# Editing a minibinder against an ArsR/SmtB family transcription factor

Target, from Georgenia faecalis: MSGERDNSDDDVFKALASGTRRRMLDVIKARPCTTGELCAQFAELDRTTVLQHLRVLERAELVTGRKVGRERHLALAPLPIKRIYDRWLGDYTRAAVGLLADLDSGAR

Starting binder, 87 residues: MSRRERRRRRLLRRLRRAVRRARRNGFSEEAKSEVFDAMLAALGTGLVTPEEVFALMTPDEQVIMLAYAERVFESYSDEYFEREESQ

Structure prediction before any mutation:
Amino acid sequence: MSGERDNSDDDVFKALASGTRRRMLDVIKARPCTTGELCAQFAELDRTTVLQHLRVLERAELVTGRKVGRERHLALAPLPIKRIYDRWLGDYTRAAVGLLADLDSGAR
Amino acid sequence: MSRRERRRRRLLRRLRRAVRRARRNGFSEEAKSEVFDAMLAALGTGLVTPEEVFALMTPDEQVIMLAYAERVFESYSDEYFEREESQ
Repeated sequence: MSGERDNSDDDVFKALASGTRRRMLDVIKARPCTTGELCAQFAELDRTTVLQHLRVLERAELVTGRKVGRERHLALAPLPIKRIYDRWLGDYTRAAVGLLADLDSGAR
Repeated sequence: MSRRERRRRRLLRRLRRAVRRARRNGFSEEAKSEVFDAMLAALGTGLVTPEEVFALMTPDEQVIMLAYAERVFESYSDEYFEREESQ
């Protein structure tokens, strides 16, 4: 049994591996929106495609939905991203920001 | 060669191609997005480690893509951005 891998981390990587899904996260972060408003914002895609992307984001727990009346309101849930950041990329990303600051200064 | 190893090789080939395109395009924002997509697709399978992903890049390219990744991750984490607000 190879149970050391965390499947929820795999879901987050998969969810973020699409420019379209990252744009959807940008829209949801910028302002609260409903599922219908999200579909309208991505009119170049059919509704079924937008909903399929949304399900990927929800499976990764990056987006949560709350029913208010007859509408479903979407919100960004950043904790899984922070977990991935902290565990896998945090040290490398922090080091890269420092290196870019050094390169920009011309001190090398 | 196993099914797992074939998938792993395809993921690495996709990433290598994206990096080569980015080199030709001066690592434009669009090219960085394509490299990032390929990086995450590979990492999301569990078949490729972060070290293997970055080994396909020069040190300068690693810095570029790590900075891009931090921008993406920080854009979705209110906690990190709240630190920067002055009170």

The target site was mostly helical, with one stretch running from Asp10 to Lys29 and another from Leu76 to Leu100. Every structure and every effect on binding below came from computation, with no experiment behind it. Each step edited the template, meaning the best design so far. Edited residues belong to the binder, and the residues they touched to the target.

## Helices 2 and 4

Step 1 changed Leu40 to Phe in helix 2 and Tyr76 to Ile in helix 4. Neither old residue had assignable contacts, since the starting binder could not be placed reliably. The predicted outcome for binding was an improvement, and this became the template. Phe40 packed against Phe13, Leu16 and Ala17, and Ile76 against the target's Leu25, Leu76 and Ile81. Two hydrophobic anchors may have settled the pose, though their shares could not be separated.

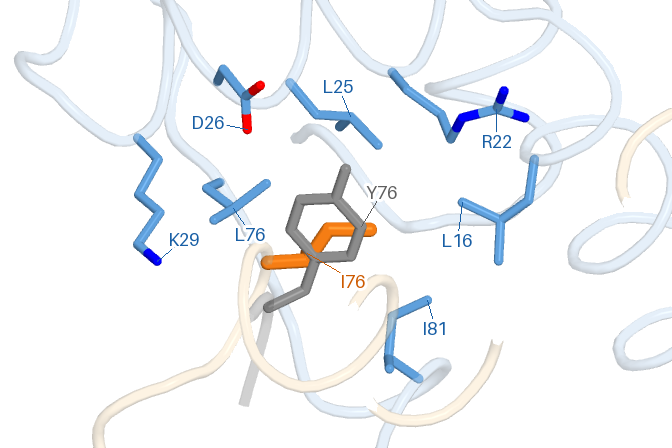
Tyr76 to Ile near target Leu25, Leu76 and Ile81, with the old side chain gray, the new one orange and target residues blue. Dashes in these pictures mark polar contacts in a single prediction; the discussion ignores those that don't recur across predictions.

Step 2 changed Ala67, a helix 4 residue with no stable target contact, to Ser. The variant was predicted to bind about as well, and the template stayed. Ser67 made no lasting contact either, so its hydroxyl apparently had little to offer.

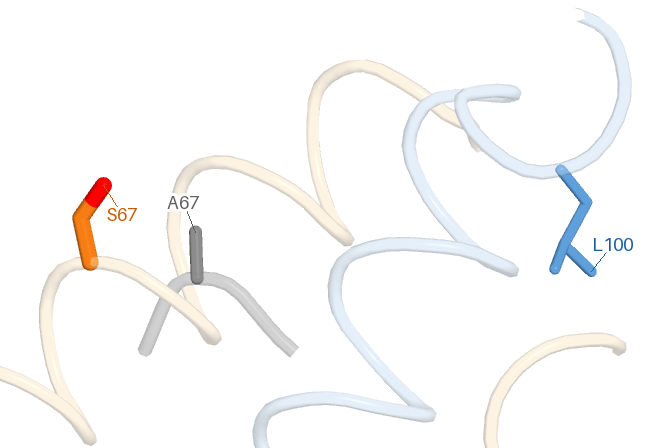
Ala67 to Ser, with target Leu100.

Step 3 changed Ser75, whose backbone hydrogen-bonded to Lys29, to Ala. Computed binding strength held roughly steady, and the edit was not kept. Ala75 made the same bond, which needed no side-chain hydroxyl.

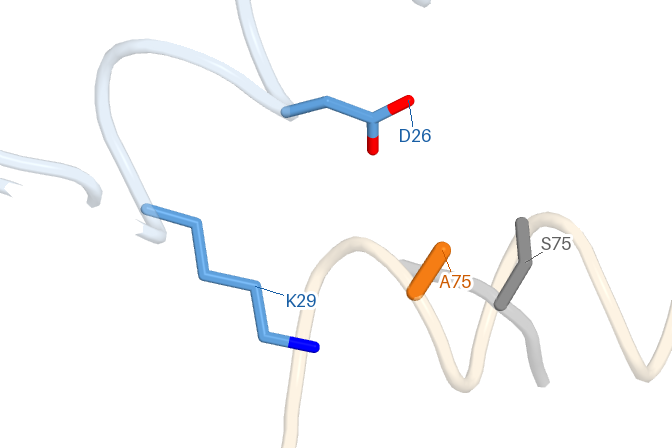
Ser75 to Ala, with target Asp26 and Lys29.

Step 4 changed Gly44 to Gln and Glu85 to Arg. Gly44, in helix 2, had grazed Asp10, Phe13 and Lys14, while Glu85, in a loop, had no persistent partner. The predicted outcome was a steep decline, and both edits were dropped. The binder no longer had a reliable pose. Gln may have crowded a close approach that glycine allowed, but the charge reversal could also have contributed.

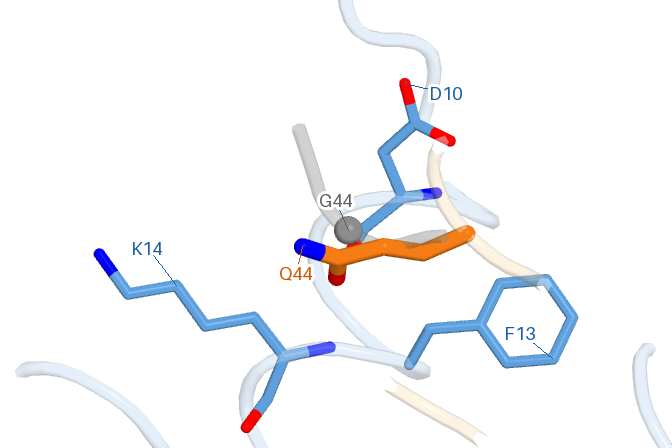
Gly44 to Gln, with target Asp10, Phe13 and Lys14.

## Around target Arg22 and Ile81

Step 5 changed Phe36 to Leu, Asp37 to Asn and Phe73 to Leu. In helix 2, Phe36 had packed against Leu16 and Arg22, and Asp37 had touched Ala17 and formed a salt bridge with Arg22. In helix 4, Phe73 had contacted Leu16, Ile81, Ile84 and Tyr85. The variant was expected to bind better and became the template. Leu36 only brushed Arg22, Asn37 replaced the salt bridge with a hydrogen bond, and Leu73 kept every partner but Leu16. Smaller side chains may have let the helices seat more comfortably, though no single edit could be credited.

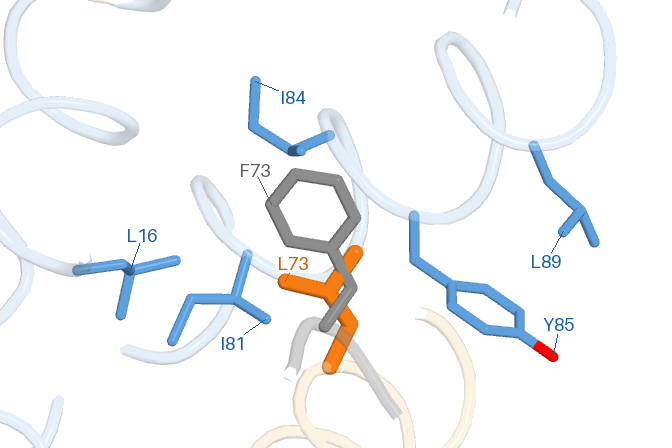
Phe73 to Leu, with target Leu16, Ile81, Ile84 and Tyr85.

Step 6 changed Leu73 to Val, Tyr80 to His and Phe81 to Leu. Leu73 had rested on Ile81, Ile84 and Tyr85. In the loop beyond it, Tyr80 had no steady contact and Phe81 skimmed Lys82. Predicted binding strength shrank sharply, and the template stayed. Val73 lost Ile84, and neither loop residue held the target. Valine's shorter reach and weaker helix preference were plausible causes, but the loop edits were not excluded.

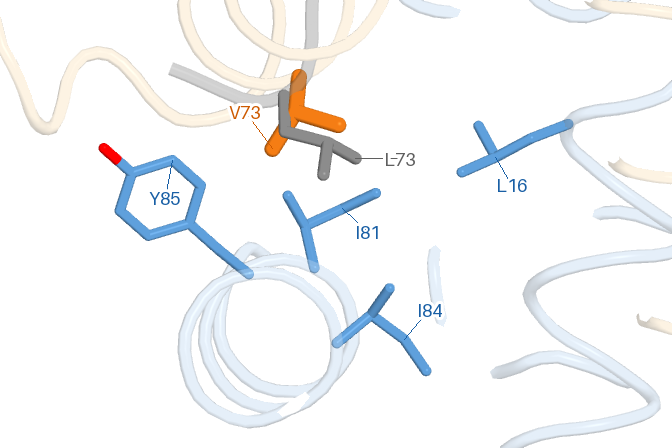
Leu73 to Val, with target Ile81, Ile84 and Tyr85.

Step 7 changed Asn37, which touched Ala17 and hydrogen-bonded to Arg22, to Glu. The computed outcome was a large decline, so Asn remained. Yet Glu37 kept Ala17, formed a salt bridge with Arg22 and hydrogen-bonded to the Gly19 backbone. These contacts did not explain the result, although stripping water from a longer, charged side chain may have cost more than the bonds repaid.

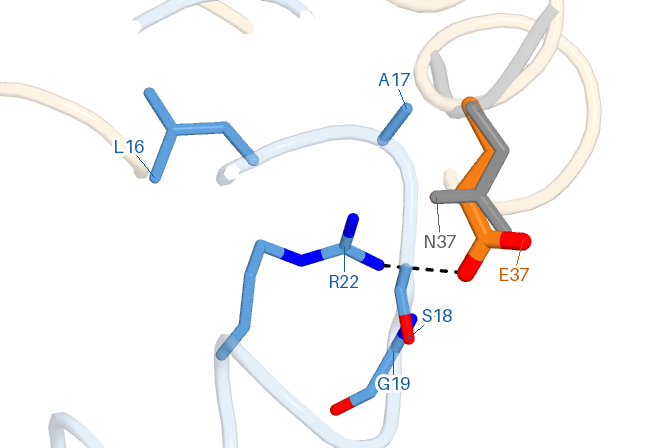
Asn37 to Glu, with target Ala17, Gly19 and Arg22.

## Helix 3 and the flanking helices

Step 8 changed Ala67, still without a stable target contact, to Leu. The variant was predicted to bind better and became the template. Leu67 also stayed clear of the target, but the binder's Asn37, Pro50 and Ala69 gained contacts with the target's Ser18, Tyr92 and Trp88, respectively. The effect was probably indirect, with leucine adjusting the binder's own packing in a way serine had not.

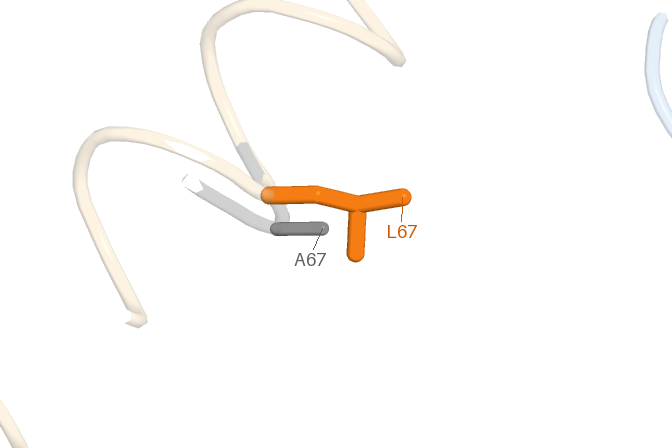
Ala67 to Leu, with no target residue near enough to draw.

Step 9 changed Phe40 to Trp, Glu51 to Leu and Glu74 to Trp. Phe40 had packed against Phe13, Leu16, Ala17 and Trp88, Glu51 in helix 3 against Ala95, and Glu74 in helix 4 against Tyr85. Modelled binding strength fell greatly, and all three were discarded. Trp40 and Leu51 kept the same partners, while Trp74 lost Tyr85. The added bulk found no new partners and may have strained the fit, but the responsible edit was not isolated.

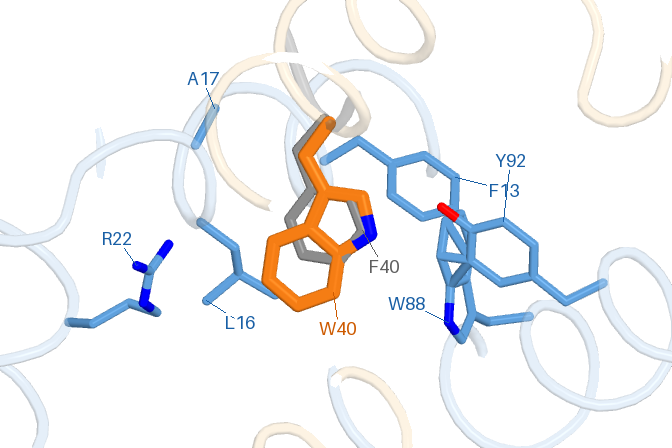
Phe40 to Trp, with target Phe13, Leu16, Ala17 and Trp88.

Step 10 changed Ser77, a helix 4 residue that lightly touched Ile81, to Phe. The predicted outcome was a decline, and Ser stayed. Phe77 merely grazed Lys82, suggesting that the ring found no pocket.

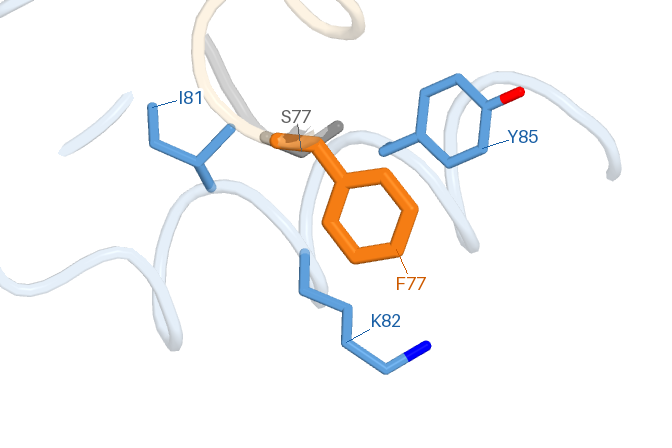
Ser77 to Phe, with target Ile81, Lys82 and Tyr85.

Step 11 changed Pro50, which packed against Tyr92 from helix 3, to Met. The variant was expected to bind better and became the template. Met50 reached Trp88 and Leu89 as well as Tyr92, and its long, flexible side chain probably suited this hydrophobic patch. The pose also shifted: the binder's Phe81 gained target Tyr85, its Ala69 and Leu73 lost Trp88, and its Glu74 lost Tyr85.

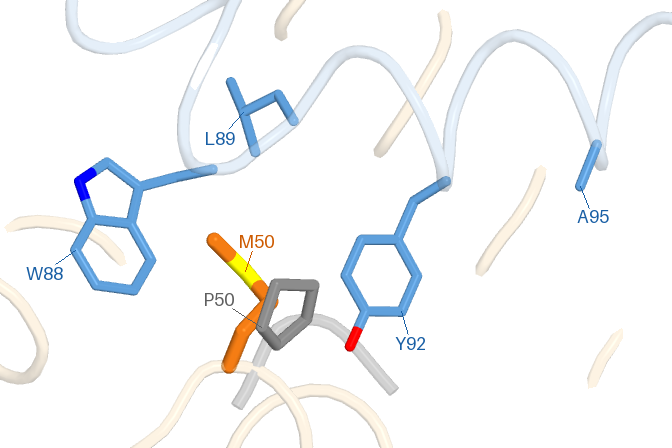
Pro50 to Met, with target Trp88, Leu89 and Tyr92.

## Along helix 4 and its neighbours

Step 12 changed Ser77 to Phe in the shifted pose, where the serine packed against Ile81. Predicted binding strength shrank markedly, and the edit was dropped. Phe77 lay against Lys82 and Tyr85 instead, while the binder's Phe81 lost Tyr85. In both poses the ring gave up target Ile81, suggesting that a small residue fitted better here.

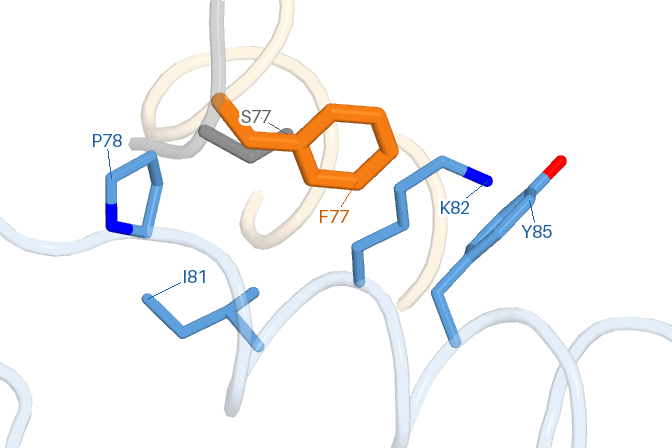
Ser77 to Phe, with target Ile81, Lys82 and Tyr85.

Step 13 changed Val63 to Ala and Glu84 to Arg. Val63, in helix 4, had touched Ala96 and Leu100, and Glu84, in the loop, had no regular partner. The computed outcome was essentially no change, so the template stayed. Ala63 kept only Leu100, Arg84 hydrogen-bonded to Tyr85, and the binder's Ile76 lost Arg22. The losses and the gain may have cancelled, or all may have been minor.

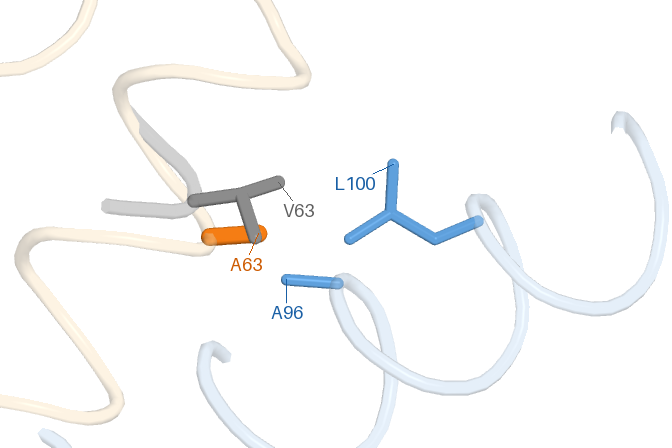
Val63 to Ala, with target Ala96 and Leu100.

Step 14 changed Ile76, which packed against Arg22, Leu25 and Ile81, to Val. The variant was predicted to bind less well and was set aside. Val76 kept Leu25 and Ile81 but lost Arg22. That contact had also vanished in step 13 without a net penalty, so looser filling of the hydrophobic patch seemed the likelier cause.

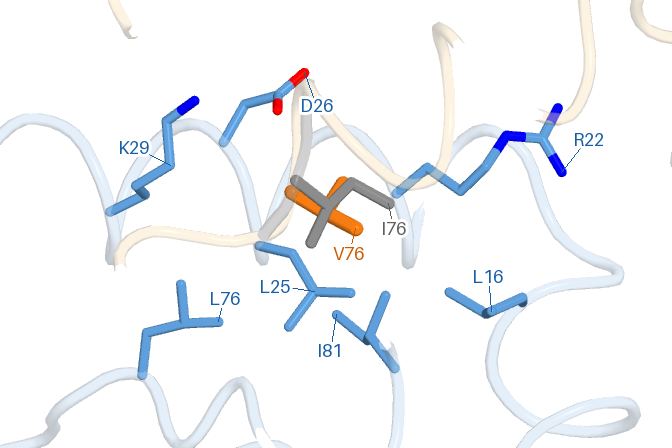
Ile76 to Val, with target Arg22, Leu25 and Ile81.

Step 15 changed Leu43 to Ala and Glu84 to Tyr. Leu43 had packed against Phe13 from helix 2, while Glu84 had no steady contact. Modelled binding strength dropped steeply, and neither edit was kept. Ala43 still touched Phe13, Tyr84 brushed Lys82, and the binder's Asp78 gained a salt bridge with Lys29. Alanine probably covered Phe13 less well, though Tyr84 may have shared the blame.

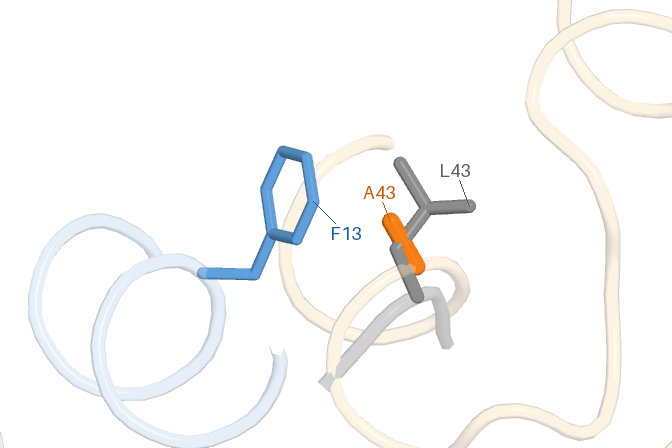
Leu43 to Ala, with target Phe13.

Step 16 changed Leu66, which rested on Tyr92 from helix 4, to Phe. The predicted outcome was a decline, and Leu stayed. Phe66 added Thr93, while the binder's Ile76 again lost Arg22. The contacts gave no clear explanation, although the rigid ring may have nudged the helix.

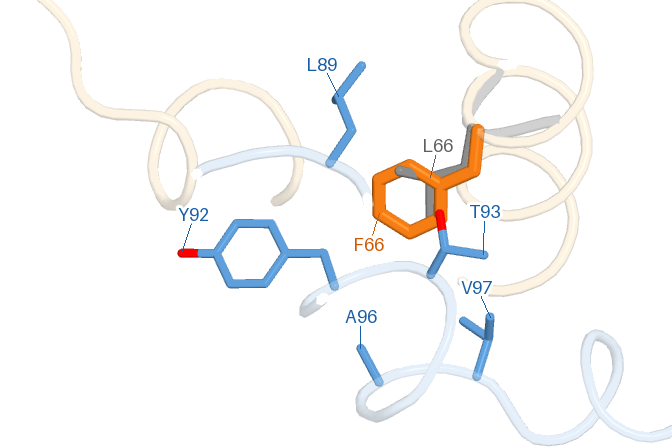
Leu66 to Phe, with target Tyr92 and Thr93.

## What the target wanted

The best design came from step 11 and carried Leu36, Asn37, Phe40, Met50, Leu67, Leu73 and Ile76. It had a confidently modelled interface and was predicted to bind far better than the start.

Final binder: MSRRERRRRRLLRRLRRAVRRARRNGFSEEAKSEVLNAMFAALGTGLVTMEEVFALMTPDEQVIMLLYAERVLESISDEYFEREESQ

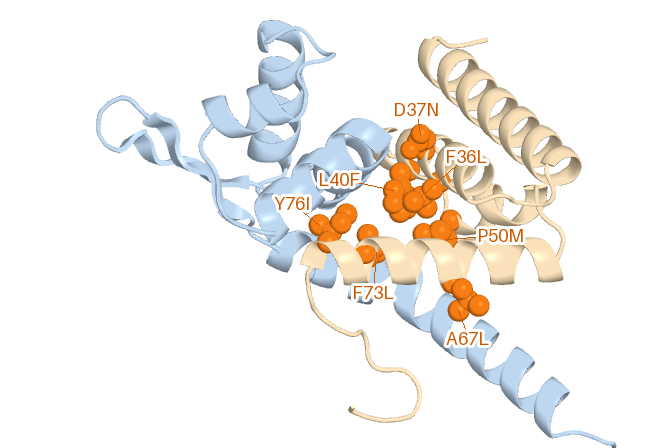
The whole final complex, with the target pale blue, the binder pale orange and side chains that differ from the start as orange spheres.

The predictions favored hydrophobic side chains of fitting size across three patches. The binder's Phe40 and Leu43 covered the target's Phe13 region. Its Met50, Phe54 and Leu66 gathered around target Tyr92, with Met50 extending to Trp88 and Leu89. Its Leu73 and Ile76 shared target Ile81, reaching Tyr85 and Leu25, respectively.

Neutral polar residues were favored beside target Arg22, which took hydrogen bonds from the binder's Ser33 and Asn37. The binder's Glu70, never edited, hydrogen-bonded to target Tyr85. Position 75 accepted Ser or Ala, position 77 did better as a small residue, and Leu67 helped from outside the interface.

The predictions disfavored Glu at binder position 37, Phe at 66 or 77, and Val at 76. Trp at 40, Ala at 43, Gln at 44 and Val at 73 were also suspect, though each was tried only alongside other edits. Extra contacts, even a salt bridge, did not by themselves improve predicted binding.